The target is a chemotaxis locus anti-sigma factor antagonist from Shewanella, or possibly one domain of it: MPINIVLKDQSIKVNLTEELTIYSVMEFRDALVGHLQPGVDISVDLSQVTEVDTAGLQWLLALKGLNVVQRVEFCHHSKAVIDALELSGLSGTFDDTIVISSEVRL

The starting design is a 64-residue minibinder: MKFSKEELREAQLKIYKIVYKEIYEKFKGNESEHIKEFLEDLAISIKKLENKEDPFEYLYKKKN

The site is largely helical. The binder's first helix lies along target L61, A62 and G65, its second meets Q58, L87, S88 and L90, and its third covers I22, Y23 and M26. Every structure and outcome here comes from computation, and no affinity has been measured.

## Design 1: the opening loop

We introduce M1F and F3I into the starting design. What happens to binding? It is predicted to stay about the same.

Binder position 1 only grazes target Q37 and P38 with either side chain. Binder I3 keeps the phenylalanine's contacts with target L36, Q37, P38, V69 and Q70, suggesting that this patch needs no aromatic ring. The starting design remains the running best.

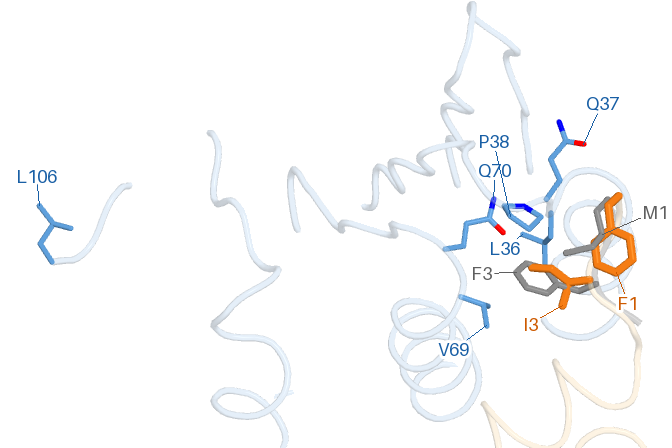
F3I and M1F, with old side chains gray, new ones orange, and target residues including L36, P38 and V69 blue. In every panel, a dashed line is a polar contact in that particular model; the text goes by what most predictions agree on, which may be fewer bonds.

## Design 2: the second helix

What is the expected outcome of H34I with L42V? Probably much diminished binding.

Binder H34 rested on target L87, and binder L42 on target Q58. Both replacements branch close to the backbone, which may spoil the fit, but the complex is too uncertain to show how. Neither is kept.

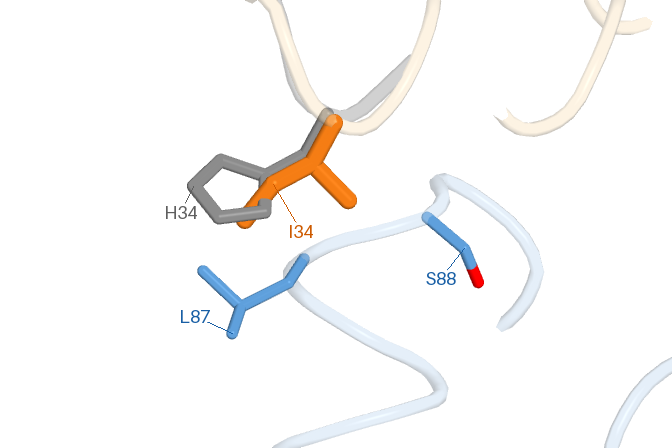
H34I near target L87 and S88.

## Design 3: two loops

Suppose F3Y and D54Y were introduced. What would happen to binding? It would probably weaken sharply.

No reliable arrangement emerges. D54Y removes the charge that paired with target R29, while F3Y brings a hydroxyl to the largely nonpolar patch around target L36 and V69. Either could be costly, and both are dropped.

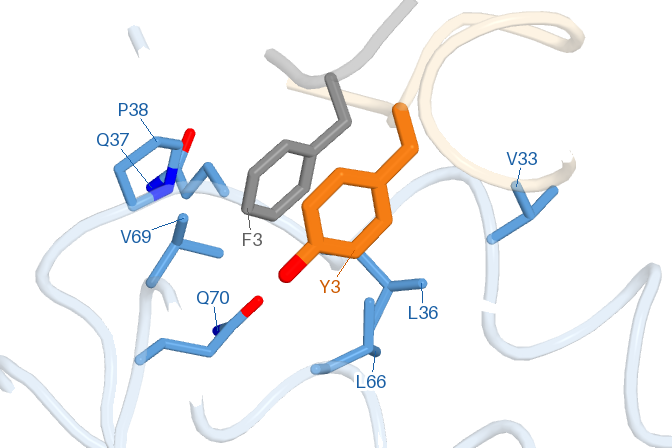
F3Y laid onto the earlier design's pose, beside target L36, P38 and V69.

## Design 4: both ends

Which direction does affinity move with M1N and K63R? Upward, by prediction.

Binder N1 remains peripheral. Binder R63 preserves the lysine's salt bridge to target D53, while its packing shifts from target Y23 to I22. Arginine's broad charged tip may suit this spot, though its effect is not isolated. Both substitutions enter the running best.

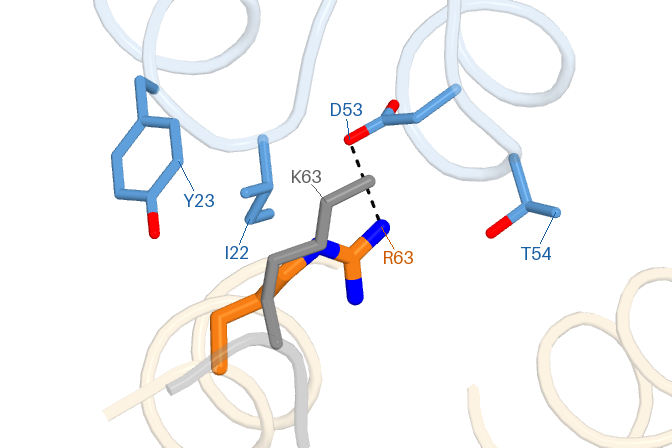
K63R with target I22, Y23 and D53.

## Design 5: the middle of the site

Does binding get worse or better with Y16R and L42I? Much worse, most likely.

Binder Y16 hydrogen-bonded to the backbone of target Q58 and lay against Q58, L61 and A62, while binder L42 also met Q58. Disturbing both may undo a snug fit, although the variant cannot be placed with confidence. The running best stands.

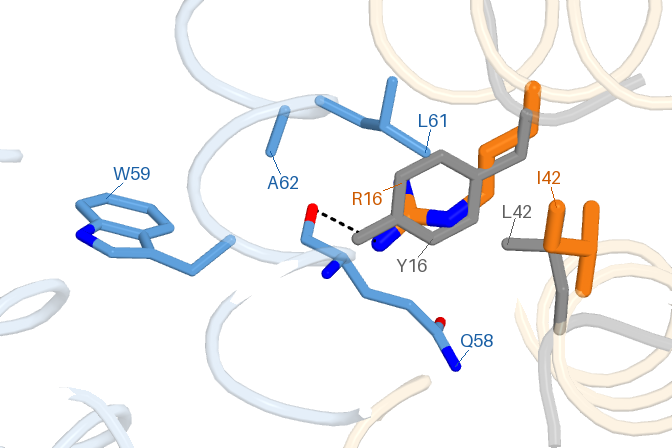
Y16R and L42I around target Q58, L61 and A62.

## Design 6: positions 23 and 54

Next come I23Q and D54M. What happens to binding? It is predicted to decrease.

Binder Q23 retains the contact with target L90 and adds a hydrogen bond to the backbone of G89. Neutral binder M54, however, loses the salt bridge and merely brushes target M26 and R29. The lost charge pair may outweigh the new bond, and neither substitution is kept.

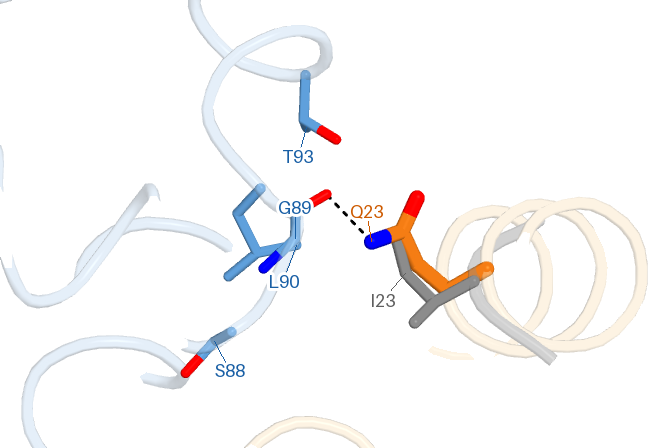
I23Q beside target G89 and L90.

## Design 7: positions 16 and 34

What should we expect from Y16T with H34M? Probably far weaker binding.

The binder sits differently, and neither new residue holds a lasting contact with the target. Threonine is plausibly too short to replace tyrosine against target Q58, L61 and A62, but histidine's contact with target L87 also disappears. Both substitutions are discarded.

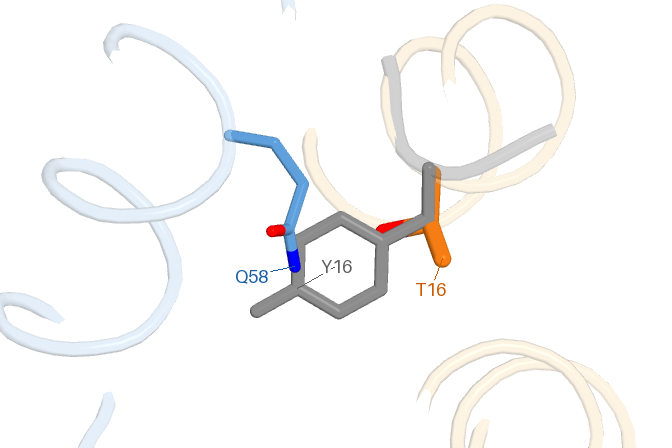
Y16T near target Q58, with the old binder laid onto the new pose.

## Design 8: two polar groups

Suppose we made F3Y and S45Q. How would binding respond? It would likely weaken greatly.

Binder S45 hydrogen-bonded to target Q58, and glutamine may be too long for that geometry. With no dependable structure, this is conjecture. F3Y again accompanies a large setback, though never alone. The running best is unchanged.

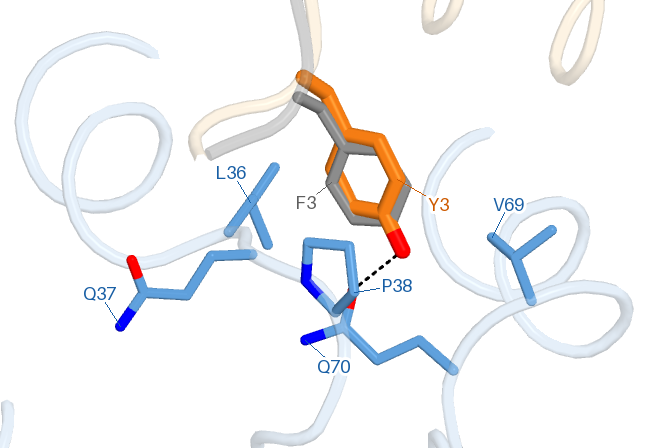
F3Y among target L36, P38, V69 and Q70.

## Design 9: the first helix

Which way does affinity move with Y16N and V19R? Steeply downward, in the prediction.

Binder N16 loses tyrosine's hydrogen bond and only skims target Q58 and A62. Binder R19 trades valine's packing on target L61 for a hydrogen bond to its backbone. Binder K5 gains a salt bridge to target D30, but such polar links apparently cannot replace the lost packing. Neither substitution stays.

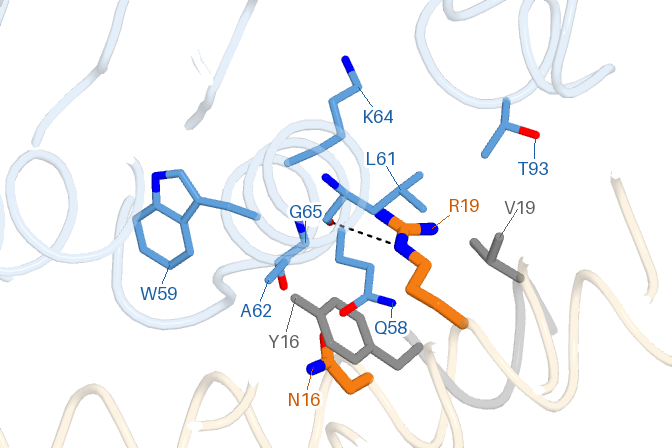
Y16N and V19R near target Q58, L61 and A62.

## Design 10: positions 15 and 56

Is binding worse or better with I15M and F56S? Most likely neither.

Binder F56 spanned target V25, M26, R29, Q58 and W59, whereas serine meets only M26. Meanwhile, binder M15 extends from target G65 to L61 and K64, binder R63 pairs with target E51, and binder N64 hydrogen-bonds to target Y23. These gains may offset the missing ring. We keep the running best.

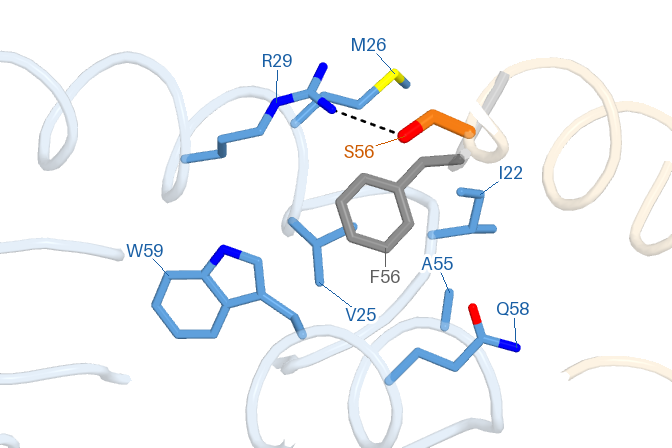
F56S facing target V25, M26, R29 and W59.

## Design 11: two leucines

Now we introduce L8R and L59I. What happens to binding? It is expected to fall sharply.

Binder L8 covered target L36, and binder L59 met target I22 and A55. Charge at the first nonpolar contact or altered branching at the second could interfere, but no trustworthy placement settles the matter. Both leucines remain.

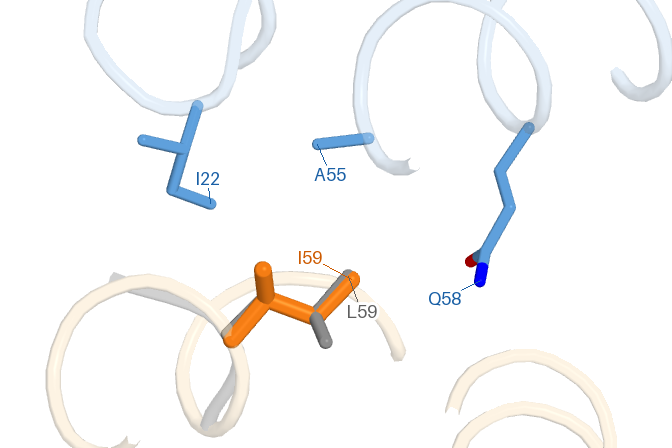
L59I near target I22, A55 and Q58.

## Design 12: positions 3 and 11

What is the expected outcome of F3L with A11L? Probably improved binding.

Binder A11 scarcely reached target G65 and L66, while the longer leucine packs against V68 and V69. Binder L3 gives up target Q37 and Q70 but keeps L36, P38 and V69, adding a hydrogen bond between its backbone and that of L36. Together, the leucines seem to cover this hydrophobic patch better. Both join the running best.

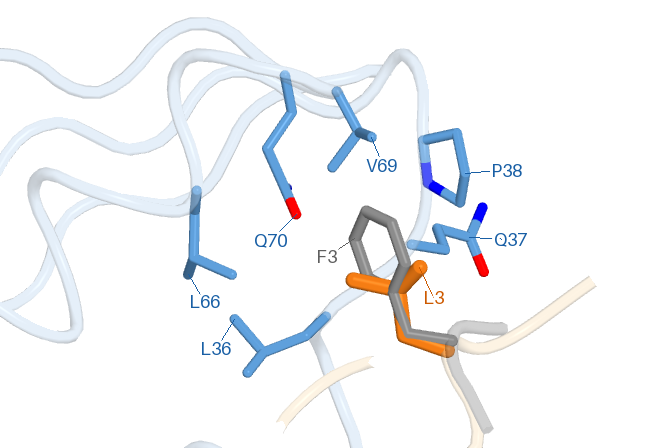
F3L beside target L36, P38 and V69.

## Design 13: the outer edges

Suppose K2Y and Y60R were introduced. What would binding do? It would probably weaken.

Binder Y2 loses lysine's hydrogen bond to the backbone of target G34, and binder R60 only grazes target I22 and Y23, where tyrosine packed. Binder L3 and L8 also lose contacts. Both edges appear to loosen, so neither substitution is retained.

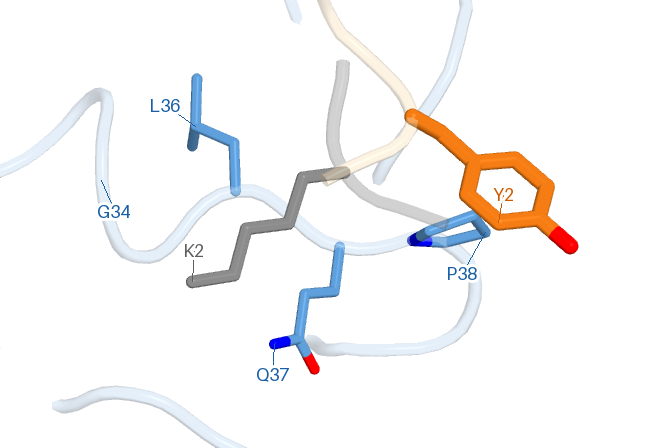
K2Y near target G34, L36 and Q37.

## Design 14: positions 19 and 34

Where does affinity go with V19I and H34G? Far downward, by prediction.

Binder I19 still packs on target L61, but the binder's new glycine hardly reaches target L87 or S88. Glycine lacks a side chain and tends to destabilize helices, making it a plausible but unproven cause. Contacts also shift around binder L3 and L11. The running best holds.

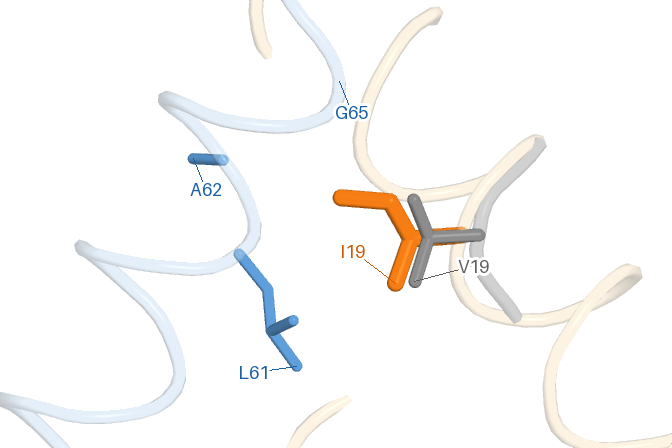
V19I near target L61, A62 and G65, with the old binder laid onto the new pose.

## Design 15: two charged side chains

Does binding get worse or better with F38R and D41E? Far worse, most likely.

Binder F38 nestled against target L57, S88 and L90, whereas binder D41 lightly touched target T54 and Q58. Burying arginine's charge among leucines seems the likelier problem, though the variant's position is unresolved. Neither substitution is kept.

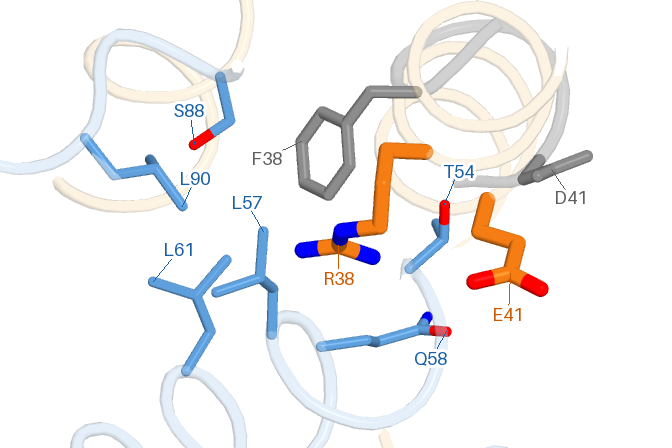
F38R and D41E near target T54, L57, Q58 and L90.

## Design 16: positions 30 and 48

We introduce N30R and K48A. What happens to binding? It is predicted to increase.

Neither position contacts the target consistently, before or after, so direct contacts do not explain the result. Elsewhere, binder E37 and D41 engage target T54 and binder F38 reaches target L61, while a few other contacts lapse. The second helix may be settling differently. Both substitutions enter the running best.

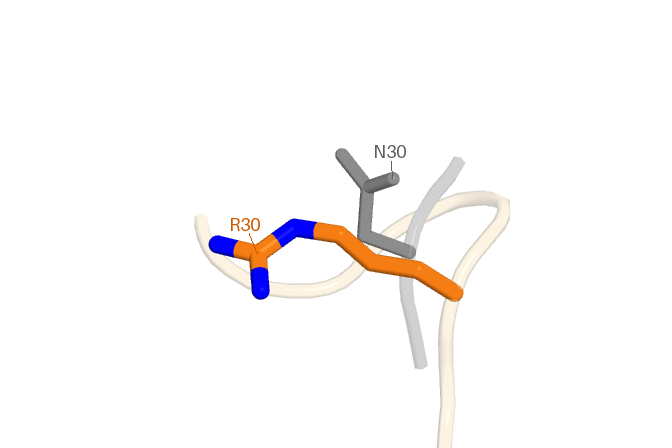
N30R, with no target residue close enough to be drawn.

## The binder and its site

The overall best carries M1N, F3L, A11L, N30R, K48A and K63R: NKLSKEELRELQLKIYKIVYKEIYEKFKGRESEHIKEFLEDLAISIKALENKEDPFEYLYKKRN

It is predicted to bind far better than the starting design, with a confidently modelled interface.

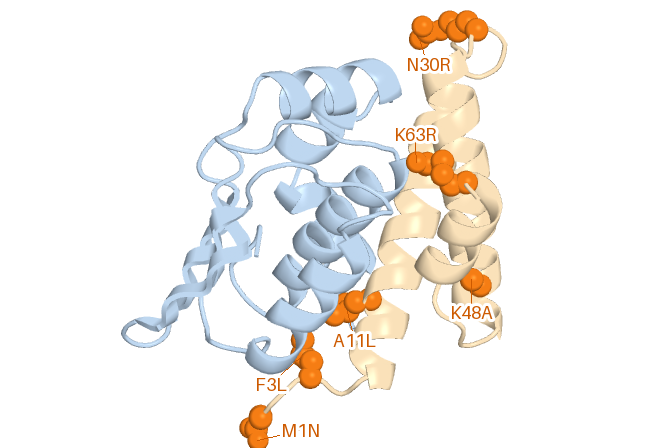
The final complex, with the target pale blue, the binder pale orange and substituted side chains as orange spheres.

What does this target want? Since substitutions came in pairs, individual preferences remain inferences. The predictions favor a well-packed center, with binder Y16 against target Q58, L61 and A62, binder V19 on target L61, and binder F38 among target L57, L61 and L90. They also favor keeping binder H34 on target L87 and binder L42 and S45 beside target Q58.

Toward the edges, they favor leucines at binder positions 3, 8 and 11 for the patch around target L36, P38, V68 and V69, and binder L59 and Y60 around target I22. Binder K2 supplies a hydrogen bond, while binder D54 and R63 complement the charges of target R29 and D53. Binder F56 can give way to serine, at least alongside I15M.

The predictions discourage replacing binder Y16 or H34, putting tyrosine at binder position 3, removing the negative charge at 54, using beta-branched residues at 42 or 59, and placing arginine on the nonpolar contacts at 8, 19 or 38.